User: The target is snaclec 6-like from Saccostrea, possibly one domain of it: MSKVSEILFFFVLVSFVHKQGYTAYVCQDGWSGFGEDCYQFLGEFEFIHAVTICANLGANVLELQSSLEEKWVDLQCRIRDCLSGAWLGISDLSEERKFLSVSQARPPQYLHWGWGELFDKNSGENCVALSKRKRAWVTTSCLSKYNIVCKKPMSFI

The starting minibinder is: MSRREREREEREAREGYNRALRLYKLYLMTDDKEVANSVARLFVGAARKVLSSRSPKYRRKIKKLIRLMLRQRKKNGNEDENDEVLRELLFQ

This is the structural model for those sequences.
């Protein structure tokens, strides 16, 4: 096929897909896909930066929905050399010992607390991270530094 | 309005208030002016949503929280356009 034919074939294919209403779920450049969601890993910062940065990106701080998602994020943190793990979008800042999602202010459906973590929690540990070392959730100071992970649903083109 | 609709609206107002309260507490933890103003912007959005509810309880609670936020922002010298919006919300 000539180069002109390849260009024309590409434009016809793009036009055909658009006319038929067929779309694909994708993630924009710089975001990694897993399941039906897109993720961006943005370096080690305090929790407040996770909240503000993810909001500016039209996303939420990572809220884990399953063990499979958690294992994928844990692997991503190891590949990317996250220092201590990743922030989770859950806190008890609004009411001590009542952990609510950042996005919805509701208790999460999936939980993976490290052994003894909530029993040994002190009052200054109002934020939650997926710990690289424990491979489970830990309570920690909101002033600690963990990798920011922003999550948003895939959109289609 | 049915009992189930009233209960749902009350629950949603509580959830919105808890989101605003979390943002207020995060605001108290930072001394970075640019970050503090970003959090204040998010707080305005959360407070507006609570005030759109018909829950007298949470409308009172969020107005009290707005006054606390305004006082803290004045104390910190961080006032901007968000403070004007917050003042307007107190009269809704």
């Amino acid at each position: 096929m000539s180069k002109v034919s390849e260009i024309l074939f590409f434009f016809v294919l793009v036009s055909f897909v658009h006319k038929q209403g067929y779309t694909a779920y994708v993630c924009q450049d710089g975001w990694s896909g897993f399941g039906e969601d897109c993720y961006q890993f943005l370096g080690e910062f305090e929790f407040i930066h996770a909240v503000t940065i993810c909001a500016n990106l039209g996303a939420n701080v990572l809220e884990l929905q399953s063990s499979l998602e958690e294992k994928w994020v844990d692997l991503q943190c190891r590949i990317r050399d996250c220092l201590s793990g990743a922030w989770l979008g859950i806190s008890d800042l609004s009411e001590e010992r009542k952990f609510l999602s950042v996005s919805q202010a509701r208790p999460p459906q999936y939980l993976h607390w490290g052994w003894g973590e909530l029993f040994d929690k002190n009052s200054g540990e109002n934020c939650v991270a997926l710990s690289k070392r424990k491979r489970a959730w830990v309570t920690t100071s909101c002033l600690s530094k963990y990798n920011i992970v922003c999550k948003k649903p895939m959109s289609f083109i | 309005m049915s009992r189930r609709e009233r209960e749902r609206e009350e629950r949603e107002a509580r959830e919105g208030y808890n989101r605003a309260l979390r943002l207020y507490k995060l605001y108290l933890m930072t001394d970075d002016k640019e970050v503090a103003n970003s959090v204040a912007r998010l707080f305005v959005g959360a407070a507006r949503k609570v005030l759109s509810s018909r829950s007298p309880k949470y409308r009172r609670k969020i107005k009290k929280l707005i006054r606390l936020m305004l006082r803290q922002r004045k104390k910190n010298g961080n006032e901007d356009e968000n403070d004007e919006v917050l003042r307007e919300l107190l009269f809704q």

Where does it sit?

Model: Binder helix 1 lies along target loop residues L93, S94, V102, A105 and R106, and reaches F47 and I48 on a target helix. Binder helix 2 meets that helix at I48, T52 and A55. All structures and binding outcomes here are computed, and none is backed by experiment. Each variant is compared with the reference, the best design so far.

User: What does L26G do in binder helix 1?

Model: Predicted binding is greatly reduced. L26 nestles against target F47, I48 and L93, whereas the glycine variant cannot be placed reliably. Removing the side chain probably leaves this hydrophobic patch uncovered.

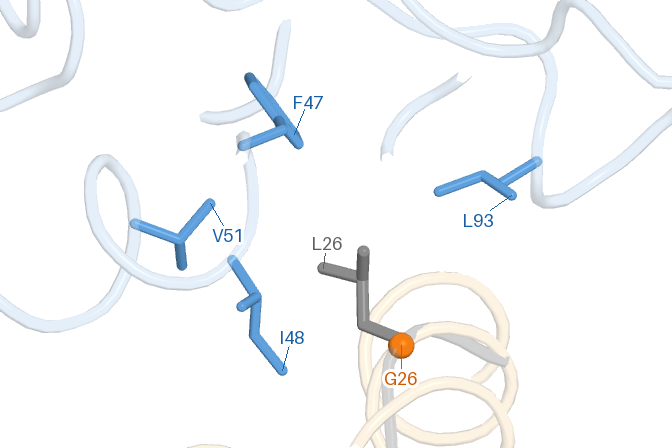
L26G overlaid on the reference pose, with the old side chain gray, the new residue orange, and target F47, I48, V51 and L93 blue. Dashes in these pictures mark polar contacts in a single prediction; some don't hold up in repeat predictions, and the text doesn't count them.

User: And E15P, earlier in that helix?

Model: It is computed to be unfavorable. E15 touches target A105 and forms a salt bridge with R106. With proline, no dependable arrangement emerges, perhaps because the charge pair is lost or the helix is disturbed.

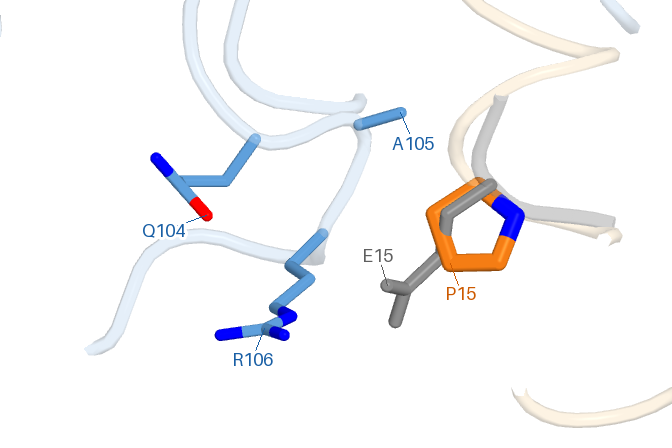
E15P on the reference pose, near target Q104, A105 and R106.

User: How about R19H?

Model: This is expected to be a much weaker binder. R19, in helix 1, only grazes the target loop from V102 to A105, and the variant's placement is uncertain. Such light contact does not explain the loss.

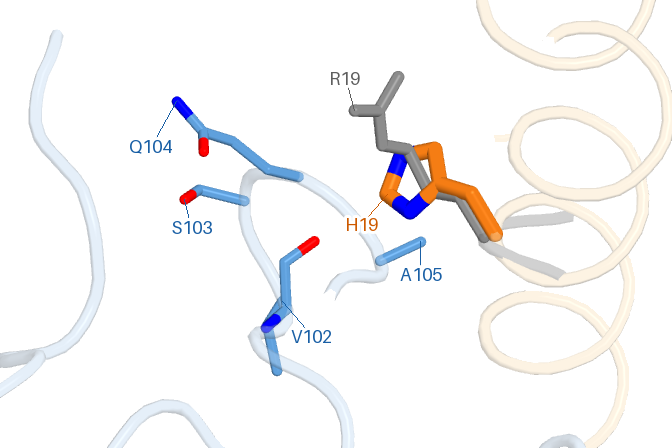
R19H beside target V102, S103, Q104 and A105.

User: What about N18R next door?

Model: Predicted binding is improved, and N18R enters the reference. Asparagine rests against target S94; arginine keeps that contact and also reaches L100. Its longer reach may outweigh sitting near the target's positively charged K98.

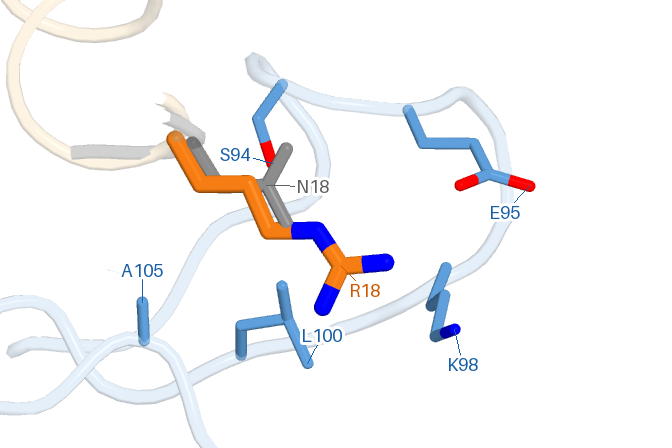
N18R with target S94, E95, K98, L100 and A105.

User: What happens with V39A in helix 2?

Model: It is predicted to diminish binding sharply. V39 presses against target I48, and the variant has no clear docking position. Alanine is probably too short to maintain that hydrophobic contact.

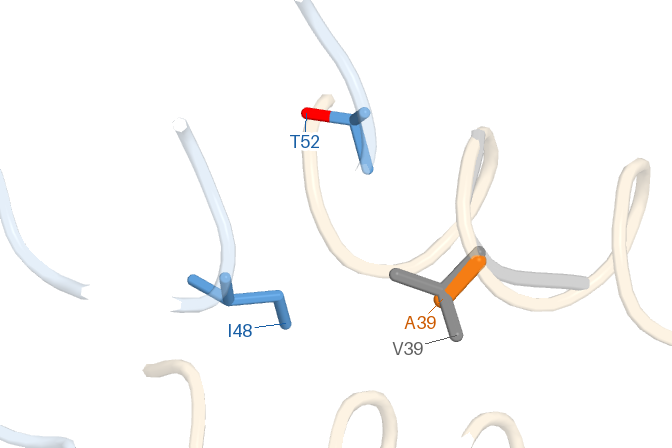
V39A on the reference pose, near target I48 and T52.

User: And L42Y, a turn further along?

Model: That mutation is predicted to be very harmful. L42 fits against target T52 and A55, while the tyrosine variant finds no convincing fit. A bulky ring with a polar tip may crowd the two helices.

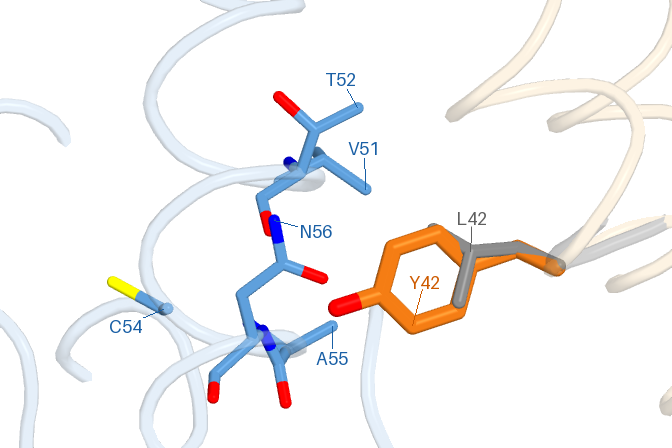
L42Y on the reference pose, near target V51, T52, A55 and N56.

User: How does R19L fare?

Model: Predicted binding is greatly reduced. Arginine's glancing contact with the target loop gives way to an unreliable placement. Since histidine also fares badly, length or charge may matter, though these contacts cannot establish why.

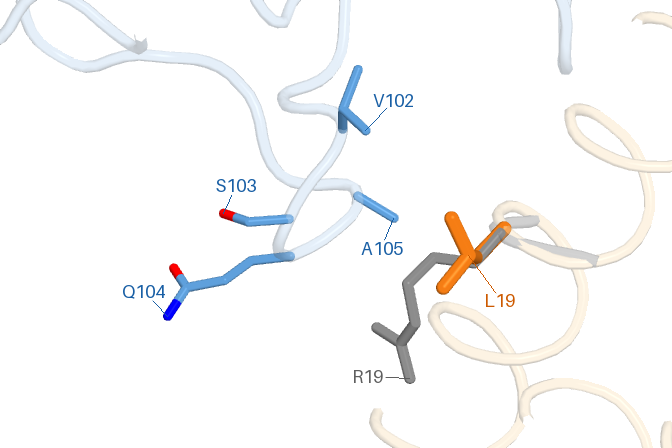
R19L on the reference pose, along target V102 to A105.

User: What does L26F do?

Model: It is computed to be highly unfavorable. Leucine's contacts with target F47, I48 and L93 have no trustworthy counterpart in the variant. Phenylalanine is hydrophobic too, so the patch seems to select for shape and size.

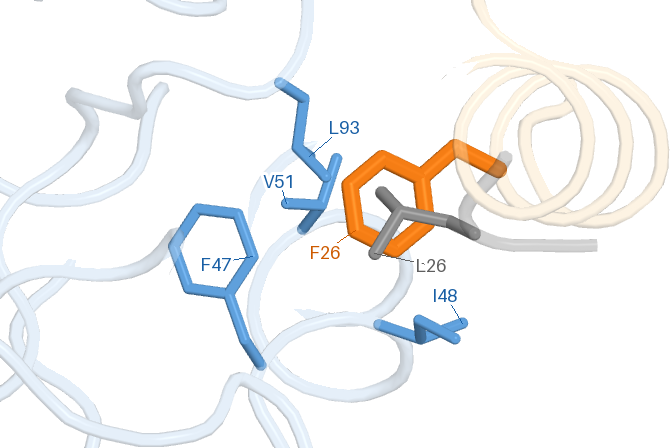
L26F with target F47, I48, V51 and L93.

User: What about L21K in helix 1?

Model: It is predicted to boost binding and is carried forward with N18R. Leucine merely leans on target S94, while lysine also hydrogen-bonds to its backbone, plausibly a better match for this polar spot. Binder R18 gains a backbone hydrogen bond to S94 and contact with A105, although binder K25 loses its bond to the target's L93 backbone.

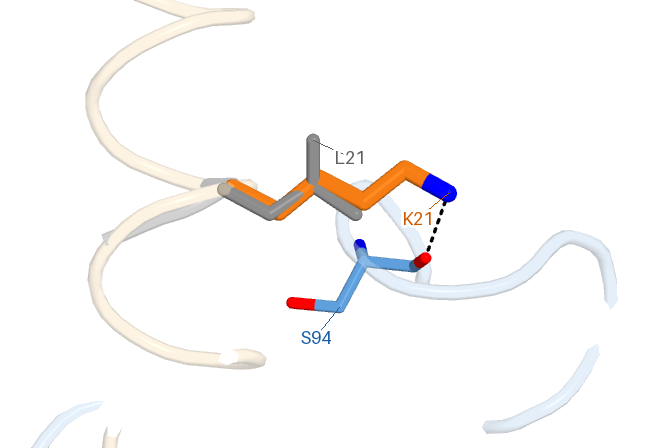
L21K beside target S94.

User: What if R18N restores the asparagine?

Model: The variant is expected to be a weaker binder, so R18 stays. N18 retains the interactions with target S94 and L100 but lacks the A105 contact, and binder L42 parts from target T52. Avoiding the like charge of K98 apparently does not compensate.

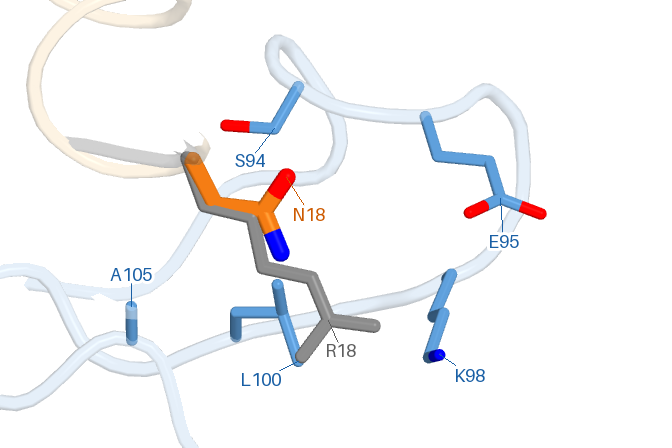
R18N with target S94, E95, K98, L100 and A105.

User: And K21P?

Model: Predicted binding is severely reduced. K21 touches and hydrogen-bonds to target S94, whereas the variant's binding mode is unresolved. Proline cannot donate that bond and probably distorts the middle of helix 1.

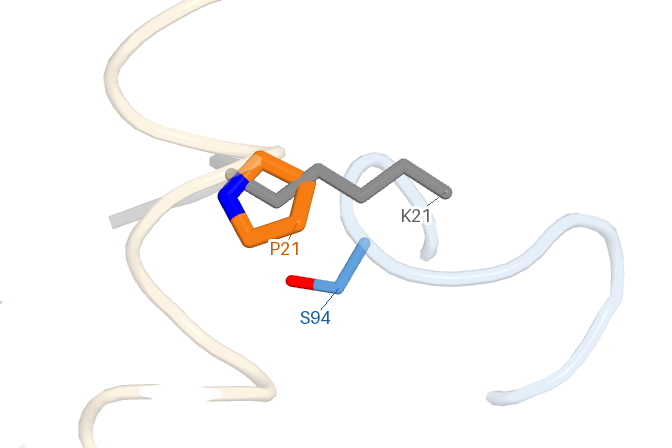
K21P on the reference pose, beside target S94.

User: How does R22I fare in the same helix?

Model: It is predicted to boost binding greatly, and joins N18R and L21K in the reference. R22 contacts target L93 and V102 and hydrogen-bonds to the V102 backbone. Isoleucine gives up that bond and sits against L93, S94 and V102.

Binder R19 now bonds to the target backbone at V102 and S103, and K25 regains its bond to L93. In exchange, binder E15 loses target A105, and R18 loses S94. A compact hydrophobic residue may suit this spot while making room for R19 to engage the loop.

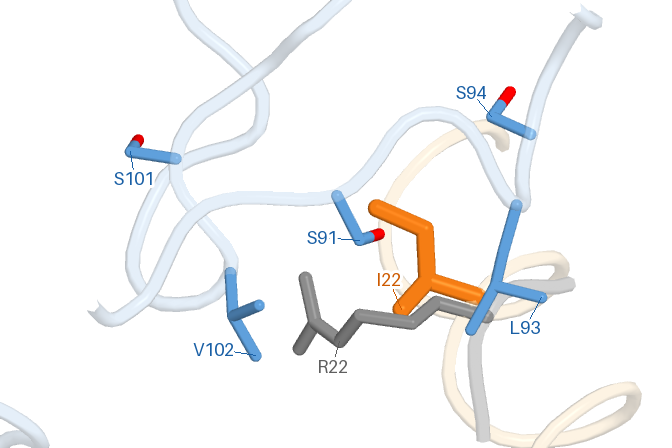
R22I among target S91, L93, S94, S101 and V102.

User: What does K21R change?

Model: Predicted binding is essentially unchanged, and the reference keeps lysine. Both residues touch target S94 and hydrogen-bond to its backbone, so they appear interchangeable here.

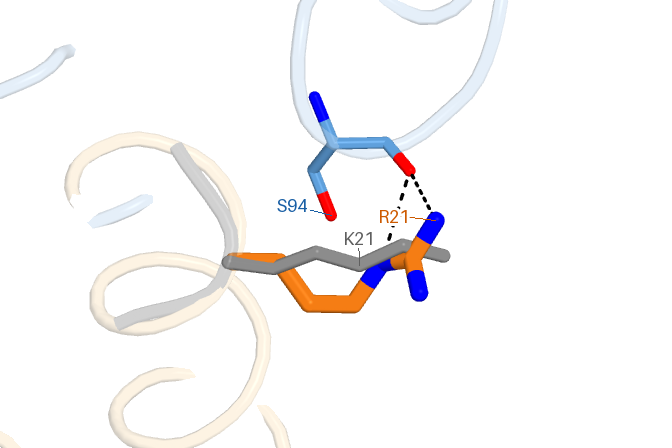
K21R beside target S94.

User: And R19D?

Model: It is computed to be strongly unfavorable. Aspartate only skims the target loop, losing arginine's bonds to V102 and S103. Binder I22 also loses target V102, although R18 regains S94. A short, negative side chain is probably a poor partner for backbone carbonyls.

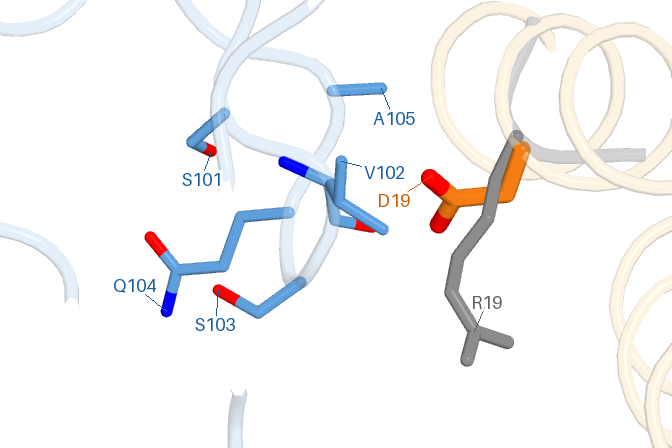
R19D along target S101 to A105.

User: What about R19W?

Model: A much weaker binder is expected. Tryptophan lies against target V102 but makes neither backbone bond. Binder R18 picks up target A105, while I22 loses V102. Bulk seems unable to replace arginine's hydrogen bonding.

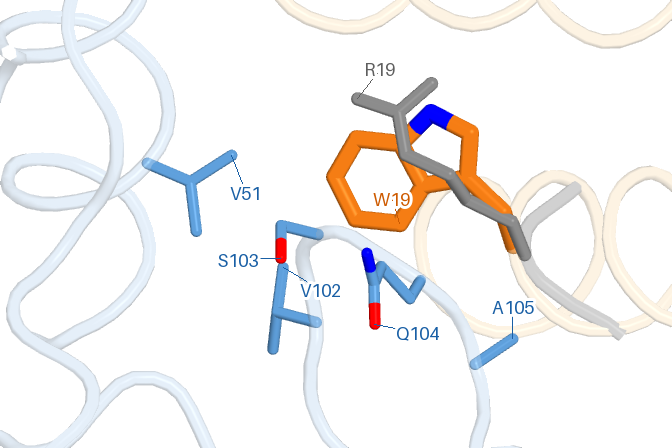
R19W with target V51 and V102 to A105.

User: What happens when K21E reverses a charge?

Model: It is predicted to be harmless, with no clear gain, so K21 stays. Glutamate hydrogen-bonds to target S94, replacing lysine's packing and backbone bond. This suggests that a polar contact matters more here than the sign of the charge.

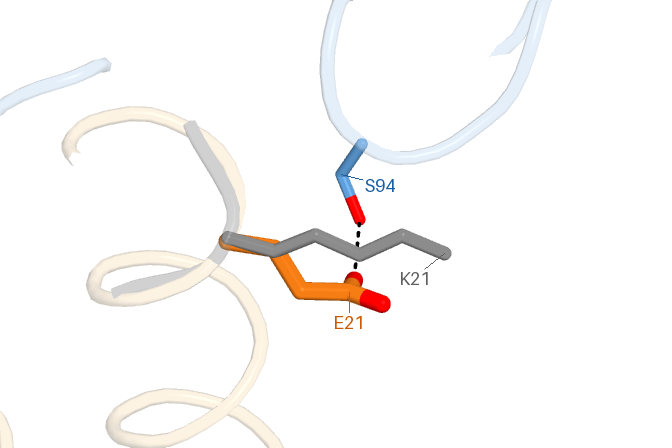
K21E beside target S94.

User: How does E15P behave in the current reference?

Model: Predicted binding is about the same this time, and E15 is retained. Proline loses the salt bridge with target R106 and only brushes Q104, A105 and R106. The interface, now carrying three mutations, may depend less on this edge than the starting design does.

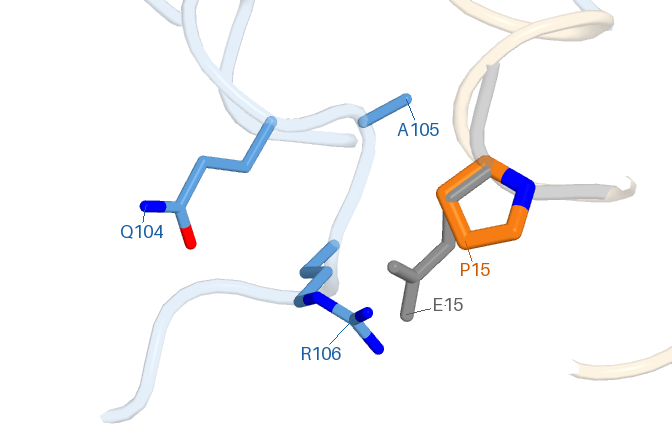
E15P near target Q104, A105 and R106.

User: And L26M?

Model: It is predicted to diminish binding. Methionine keeps target I48 and reaches V51, but loses F47 and L93. Binder M29 and V35 gain contacts with target I48 and H49, respectively, while binder T30 and V39 lose I48 and I22 loses V102. The longer, unbranched chain seems to unsettle the surrounding fit.

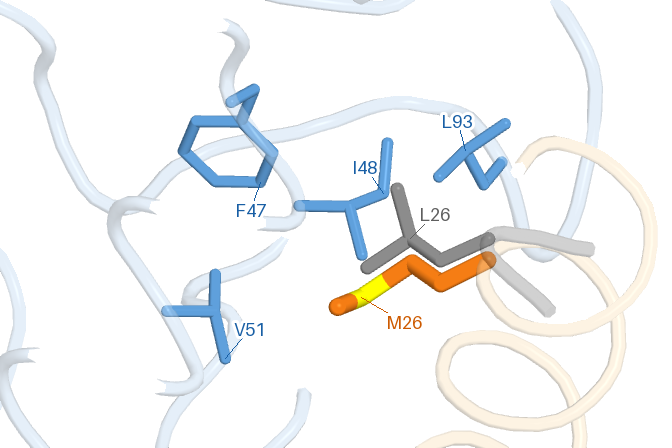
L26M with target F47, I48, V51 and L93.

User: Which design comes out best overall?

Model: The one carrying N18R, L21K and R22I, which has a confidently modelled interface and is expected to be a much stronger binder than the start: MSRREREREEREAREGYRRAKILYKLYLMTDDKEVANSVARLFVGAARKVLSSRSPKYRRKIKKLIRLMLRQRKKNGNEDENDEVLRELLFQ

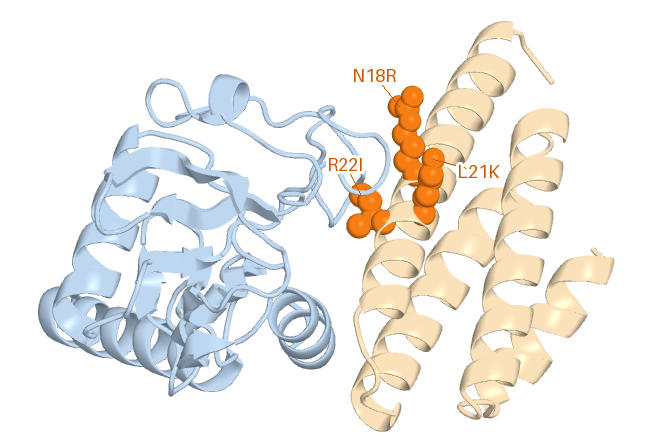
The final complex, with the target pale blue, the binder pale orange, and the N18R, L21K and R22I side chains as orange spheres.

User: What does this target want from a binder?

Model: The predictions favor a closely fitted aliphatic core: binder I22 against target L93 and V102, L26 against F47, I48 and L93, V39 against I48, and L42 against A55.

Around that core, they favor long polar side chains that reach the target's loops. Binder position 19 prefers arginine, which bonds to the V102 and S103 backbone. Position 18 does better with arginine than asparagine, and position 21 accepts lysine, arginine or glutamate as a partner for target S94. The salt bridge from binder E15 appears dispensable once the rest is in place.

On the binder, the predictions argue against shrinking L26 or V39, placing aromatic rings at 26 or 42, using methionine at 26, replacing R19, or putting proline at 21.